A protein surface that mixes exposed nonpolar groups with charges of both signs poses a double problem: a binder must cover the greasy parts without leaving a polar group cut off from water and lacking a partner. The target here, a MarR family protein from Actinomycetes, presents such a surface, and the binder is a 125-residue nanobody. All structures and binding outcomes described here are computed rather than measured.

Target sequence: MRSGVRMIEGMSTSPARSGQWTFLTNHARVLLRIARDPEVRLRDVASGIGITERAAQIIVSDLEAGGYLTRERVGRRNRYTIDPTVALRHPSEAGHPVGDLLGAFLSRENTPGPGPDGAPDA

Starting nanobody: EVQLVESGGGVVQPGGSLRLSCAASGFTFSSYLMYWYRQAAGIERELIAYITSGGKTGYVDSVKGRFTISRDNSENTMYLQMNSLRAEDTGLYYCARQKSSRDDLIWYNFELLHWGQGTLVTVSS

Backbone model:
Amino acid sequence: MRSGVRMIEGMSTSPARSGQWTFLTNHARVLLRIARDPEVRLRDVASGIGITERAAQIIVSDLEAGGYLTRERVGRRNRYTIDPTVALRHPSEAGHPVGDLLGAFLSRENTPGPGPDGAPDA
Amino acid sequence: EVQLVESGGGVVQPGGSLRLSCAASGFTFSSYLMYWYRQAAGIERELIAYITSGGKTGYVDSVKGRFTISRDNSENTMYLQMNSLRAEDTGLYYCARQKSSRDDLIWYNFELLHWGQGTLVTVSS
């Protein structure tokens, strides 16, 4: 006997469904994307995470205020510098510098971003 | 060829001091951000300090106040002065350079660093 319940028209079974928890905050996601590509546009960071550009701007301002990154204008783009020695904010994690987080996610062999700052020598 | 050679490790009692050196060759040392990492047995390498080409420094909390990173660009050498040593400071100490030629800090990929061979520091209690 067939169920009478119909799927919502056009709805995908995307894993981005509301209500599911994830391990990382959006602050961590923004920082990781900037660490991979220090000249990334915030529009692209926001799109990649699934947040608004305004939310990404607020997050970058939070990260700057915490000392995790600075930015400067270089030509048509911002370029970011991350200080890996600054401790994680939550008291339970403050024994670890943010560089531990960055290293855990970005140490895989295929993670450097393109461009002069992320290109390997050779 | 990029080469980084650490020296100055040894055995020291708690509360003692050591000064490590990292002799650099094969690149324009003065243009690069430099790092010290350490690795205790059975643990991943951990960042402990950096120094930029302009002399700005940063330290993780576990060594802040006890360790001092410095550089002498005329000698192509970076240093780590370690004071008030503790048993938990025991490990292999590595200097490292970014593969990129810029001071723009991208510390996200362990494999994007050129590493030395390490120098052993043992703090015996």

Numbering runs sequentially along each chain and follows no antibody scheme. At the start, the binder's CDR2 residue Y50 hydrogen bonds to target D83 and lies against D83, P84 and T85, while framework residues L47 and V60 meet the same stretch. In CDR3, W107 rests on target I82, D83 and P84. Each round edits the best design so far, called the parent sequence.

Round 1 combines Y59->F in CDR2 with Y108->A in CDR3. In silico, the variant's predicted affinity is about on par with that of the parent sequence, which is retained. Binder position 59 grazes target T85 with or without its hydroxyl. The Y108 ring lies against target A35 and L106, whereas alanine makes no lasting contact. The binder shifts, however, bringing its L105 onto target P38, its I106 onto target T81, and its D104 backbone into a hydrogen bond with T81. These gains may offset the missing ring.

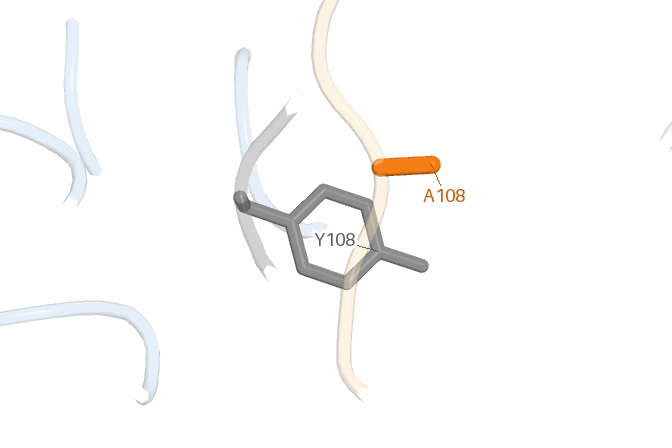
Y108->A, with the old binder laid onto the new pose, the old side chain gray and the new one orange; target residues, blue in the close-ups, are here too distant to be drawn. Throughout, dashed lines are the polar contacts of just the one model drawn; only those that persist from model to model count as bonds in the text.

Round 2 combines Y59->Q with D104->E in CDR3. In simulations of the complex, the variant is predicted to bind more favorably than the parent sequence. Where the tyrosine only brushes target T85, Q59 forms a backbone hydrogen bond to it. The longer acid at binder position 104 trades a salt bridge with target R79 for packing against target P38, which its extra methylene may suit. The pose shifts, and binder W107 leaves target I82. Neither edit can be credited alone, and both are carried forward.

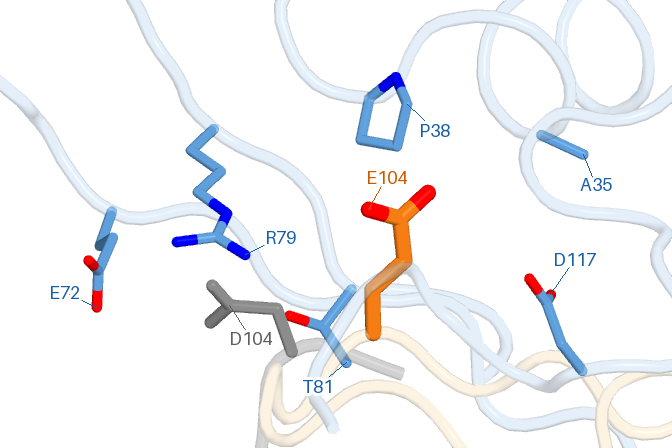
D104->E, with target A35, P38, E72, R79, T81 and D117.

Round 3 swaps in Y108->R, which is predicted to leave the nanobody a far weaker binder. In the parent sequence, the tyrosine rests on L106 of a target helix; with arginine, no reliable binding pose emerges. A flexible, charged side chain is probably a poor cover for leucine. The edit is dropped.

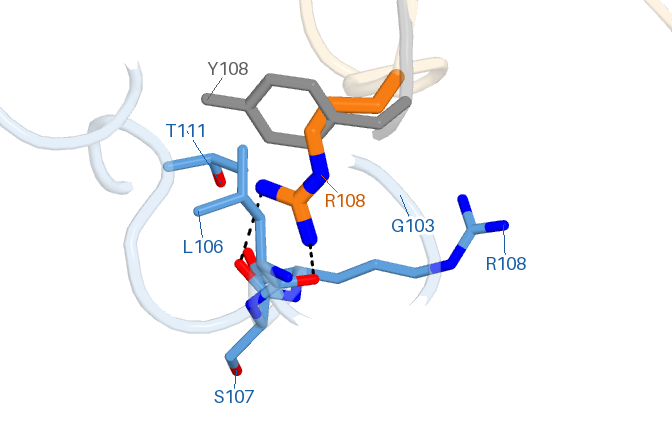
Y108->R, with target G103, L106, S107, R108 and T111.

Round 4 pairs Y50->N with S100->K in CDR3, yielding a binder modelled to grip the target far less firmly than the parent sequence. Binder Y50 hydrogen bonds to target D83 and packs against D83 and T85, while binder S100 has no steady partner. The variant cannot be placed with confidence. Asparagine may be too short to replace tyrosine, though the added lysine could also contribute. Neither edit is kept.

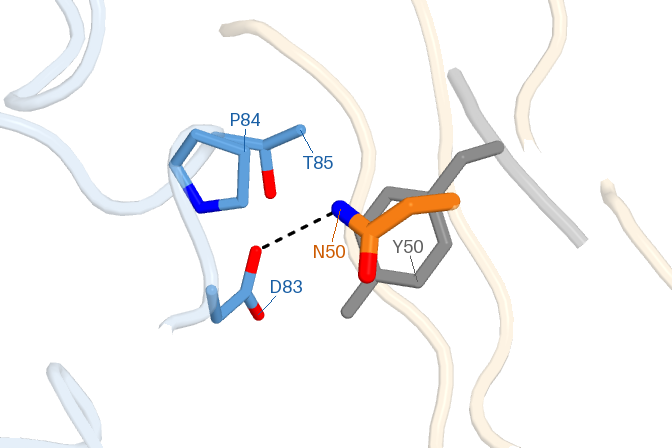
Y50->N, beside target D83, P84 and T85.

Round 5 makes Q59->Y and, in CDR3, L112->G. The variant is expected to lose much of its affinity and is set aside. It replaces the glutamine that has a backbone hydrogen bond to target T85, and its pose is uncertain. Binder L112 has no persistent target contact, so lost packing against the target cannot explain any cost there. Glycine may instead loosen the loop.

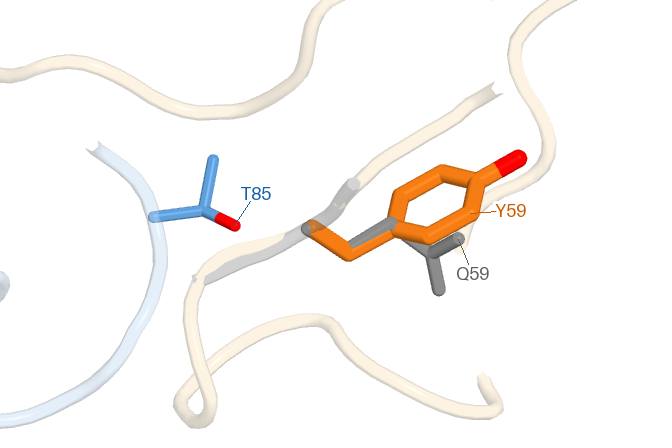
Q59->Y, beside target T85.

Round 6 introduces G58->H in CDR2 and N109->Q in CDR3. After these edits, the nanobody is predicted to bind far more loosely, and the parent sequence stands. Binder G58 only skims target D83 and T85, and binder N109 holds no steady contact, so the contacts say little about why the variant finds no clear pose. One possibility is that histidine needs room that glycine does not.

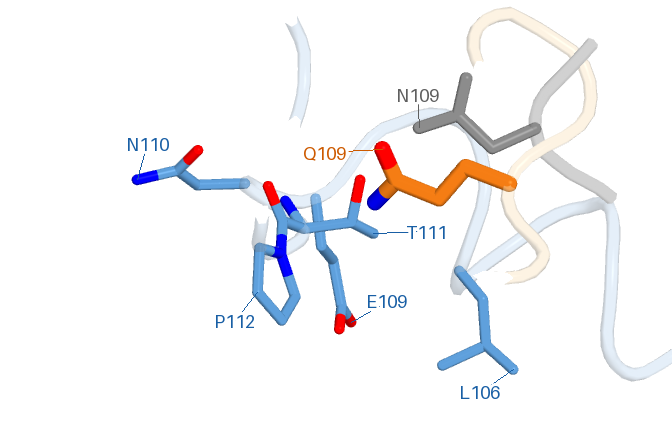
N109->Q, with the variant laid onto the earlier design's pose near target L106, E109, N110, T111 and P112.

Round 7 tests Y50->I alone. Computed affinity declines sharply relative to the parent sequence, and the edit is discarded. Isoleucine is nonpolar and branched, offering neither a hydroxyl for target D83 nor a flat ring to lay against D83 and T85, and no dependable pose results. Hydrophobic bulk alone seems insufficient here.

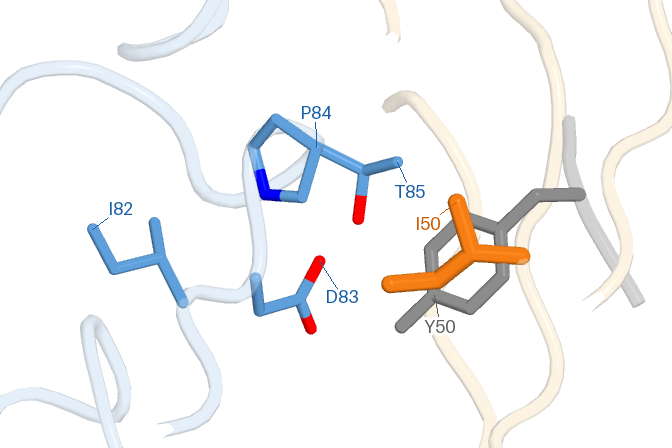
Y50->I, with target I82, D83, P84 and T85.

Round 8 joins E104->D to Y108->V. In the simulated complex, the variant is predicted to bind far less favorably than the parent sequence, which stays. Both edits shorten side chains that pack against the target, E104 on target P38 and Y108 on target L106, and the variant has no well-defined placement. Lost reach is plausible, but round 1 tolerates alanine at 108 alongside D104, so the cost may depend on valine's branched shape or on the surrounding sequence and pose.

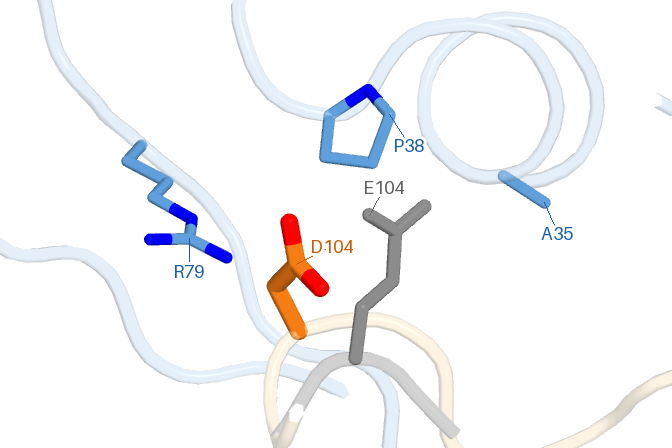
E104->D, with the variant laid onto the earlier design's pose near target A35, P38 and R79.

Round 9 swaps in Y50->Q and K56->Q, both in CDR2, and is predicted to leave a much weaker binder. No convincing pose is found, and neither edit survives. Binder K56 makes only glancing contact with target T70, so suspicion falls mainly on the loss of Y50 from target D83 and T85, although the edits are not separated. Glutamine can donate a hydrogen bond, but has no rigid ring to position it.

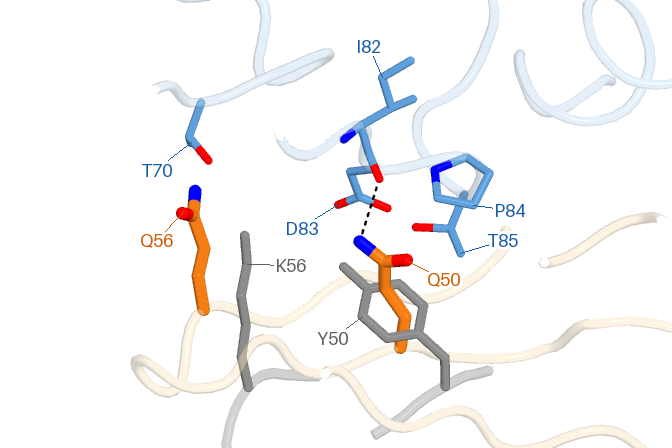
Y50->Q and K56->Q, with target T70, I82, D83, P84 and T85.

Round 10 combines L105->S and Y108->R in CDR3, giving a binder computed to hold the target far less firmly. In the parent sequence, which is kept, L105 covers target P84 and Y108 covers target L106. Both nonpolar contacts now fall to polar side chains, and the pose is unresolved. Since the arginine alone is damaging in round 3, the effect of the serine remains unknown.

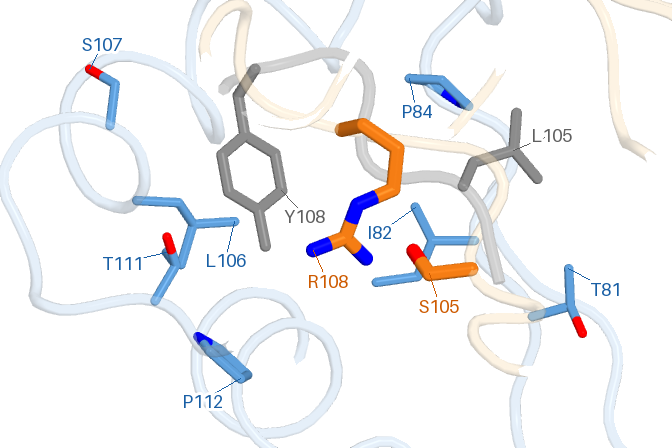
Y108->R and L105->S, with the variant laid onto the earlier design's pose near target T81, I82, P84, L106 and T111.

Round 11 makes Y50->R. The variant is expected to lose affinity heavily and is not retained. Arginine might seem a natural partner for target D83, the acceptor of the tyrosine's hydrogen bond, yet no trustworthy pose appears. Complementary charge apparently cannot replace the fit of the ring and its hydroxyl.

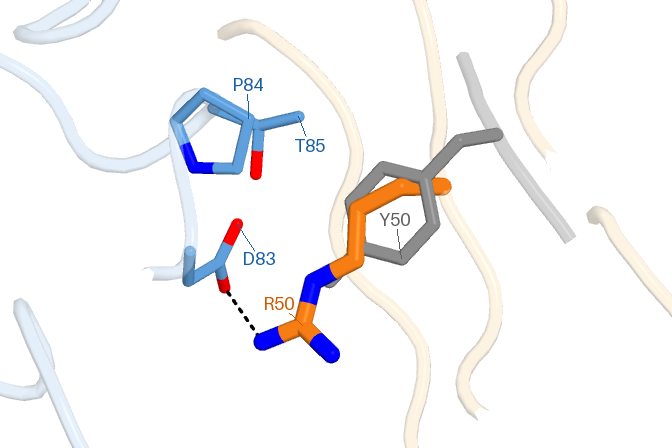
Y50->R, beside target D83, P84 and T85.

Round 12 pairs Q59->Y with W107->Q. After these edits, modelled binding is far looser, and the parent sequence remains. There, W107 lies against target P84, G99 and L102 and hydrogen bonds to the G99 backbone. Glutamine keeps a donor but loses the broad nonpolar face, which may be why the variant has no clear pose. The edit at binder position 59, beside target T85, could share the blame.

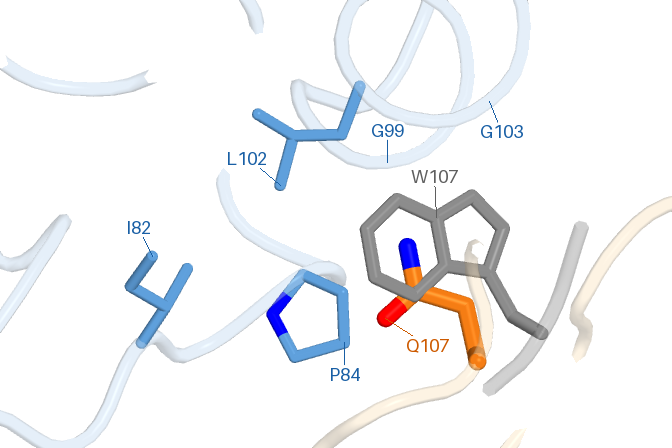
W107->Q, with target I82, P84, G99, L102 and G103.

Round 13 pairs Y50->E with W107->L. In silico, predicted affinity falls far below that of the parent sequence, and both edits are dropped. Glutamate would put a negative charge beside target D83, and leucine can neither match the indole's span across target P84, G99 and L102 nor supply its hydrogen bond. Either change might account for the lack of a reliable pose.

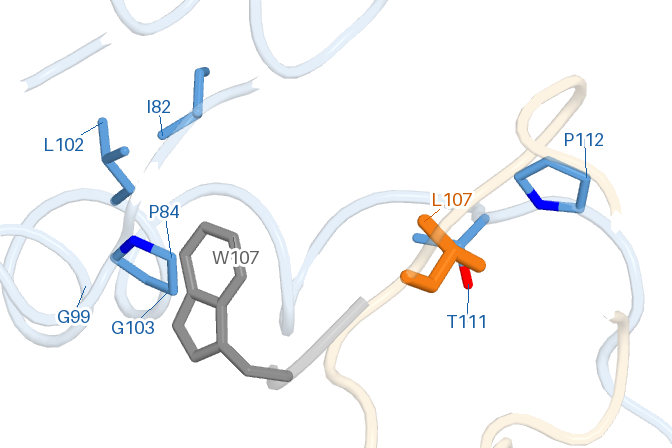
W107->L, with the variant laid onto the earlier design's pose near target I82, P84, G99, L102 and G103.

Round 14 introduces I106->Y and Y108->W in CDR3. In simulations, the variant is computed to bind more favorably than the parent sequence. Binder I106 has no steady contact in the parent, whereas Y106 lies against target G113 and P114. Binder W108 keeps the contact with target L106, extends onto T111 and hydrogen bonds to its backbone. The pose shifts, so that binder S100 meets target P114, while binder Y32 in CDR1 and the S101 backbone hydrogen bond to target D117. Broad rings plausibly suit the exposed backbone of this glycine- and proline-rich loop. The edits share the credit, and both are carried forward.

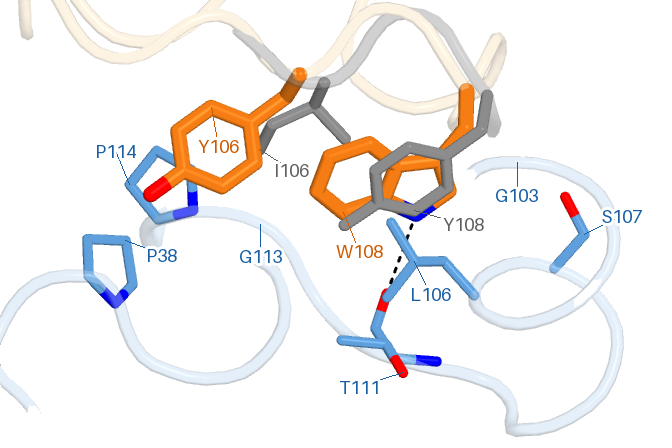
Y108->W and I106->Y, with target P38, G103, L106, S107, T111, G113 and P114.

Round 15 swaps in D103->S in CDR3, which is predicted to make the nanobody a stronger binder. The aspartate only grazes target T81, and the serine lightly touches target E72, R79 and T81, so the contacts do not clearly explain the gain. Removing a negative charge near target E72 may ease repulsion or lower the cost of shedding water. The edit joins the parent sequence.

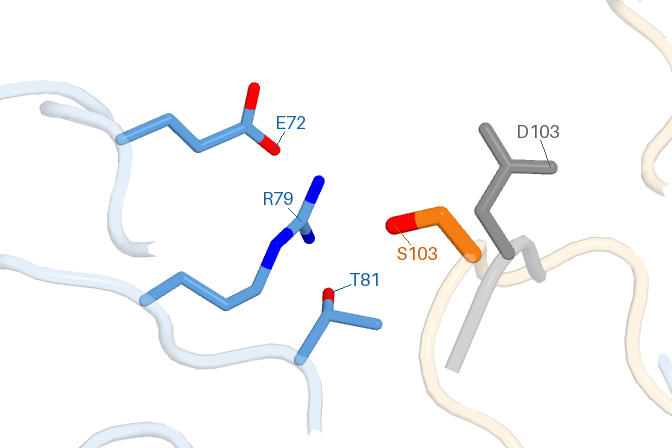
D103->S, with target E72, R79 and T81.

Round 16 makes R102->Q in CDR3, yielding a binder expected to grip the target less firmly than the parent sequence. Binder R102 forms a salt bridge with target E39 and packs against target P114, but also sits near the like charge of target R79. Glutamine keeps only the packing. The salt bridge appears to be worth more than the repulsion costs, and the arginine stays.

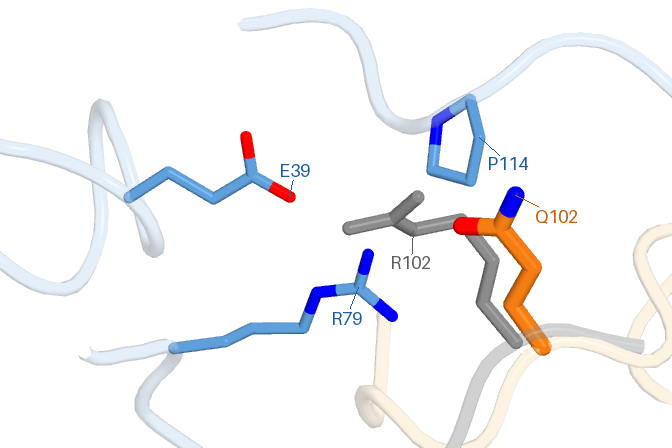
R102->Q, with target E39, R79 and P114.

The best design overall is that of round 15, carrying Y59->Q, D103->S, D104->E, I106->Y and Y108->W. Its predicted binding is far better than that of the starting nanobody, though its interface is modelled with only moderate confidence.

Final sequence: EVQLVESGGGVVQPGGSLRLSCAASGFTFSSYLMYWYRQAAGIERELIAYITSGGKTGQVDSVKGRFTISRDNSENTMYLQMNSLRAEDTGLYYCARQKSSRSELYWWNFELLHWGQGTLVTVSS

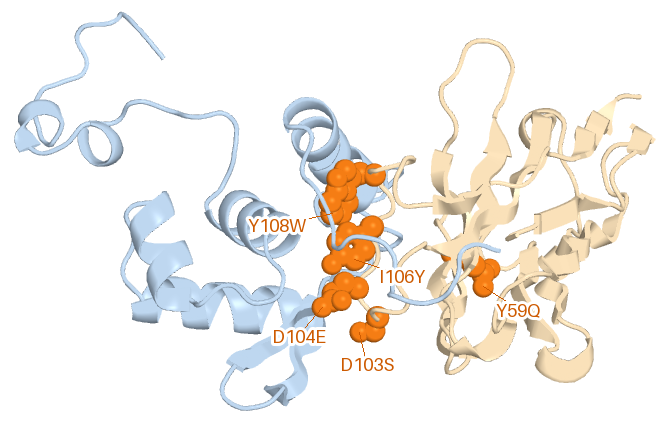
The whole final complex, with the target pale blue, the binder pale orange and the side chains that differ from the start shown as orange spheres.

For this target, the predictions favor aromatic side chains that both pack and hydrogen bond. On the binder, these are tyrosine at 50 for target D83 and T85, tryptophan at 107 for the patch of target I82, P84, G99, L102 and L106, and tryptophan at 108 for target L106 and T111, accompanied by tyrosine at 106 for target G113 and P114. The case for Y50 includes single edits, while the other preferences rest mostly on paired ones. Around this core, the predictions favor arginine at binder position 102 for target E39, a small neutral residue at 103, and Q59 together with E104, which in the final model packs against target P38 and forms a salt bridge with target R79. They disfavor aliphatic, amide or charged replacements for binder Y50, arginine at 108, loss of the charge at 102 and, less certainly, a smaller side chain at 107.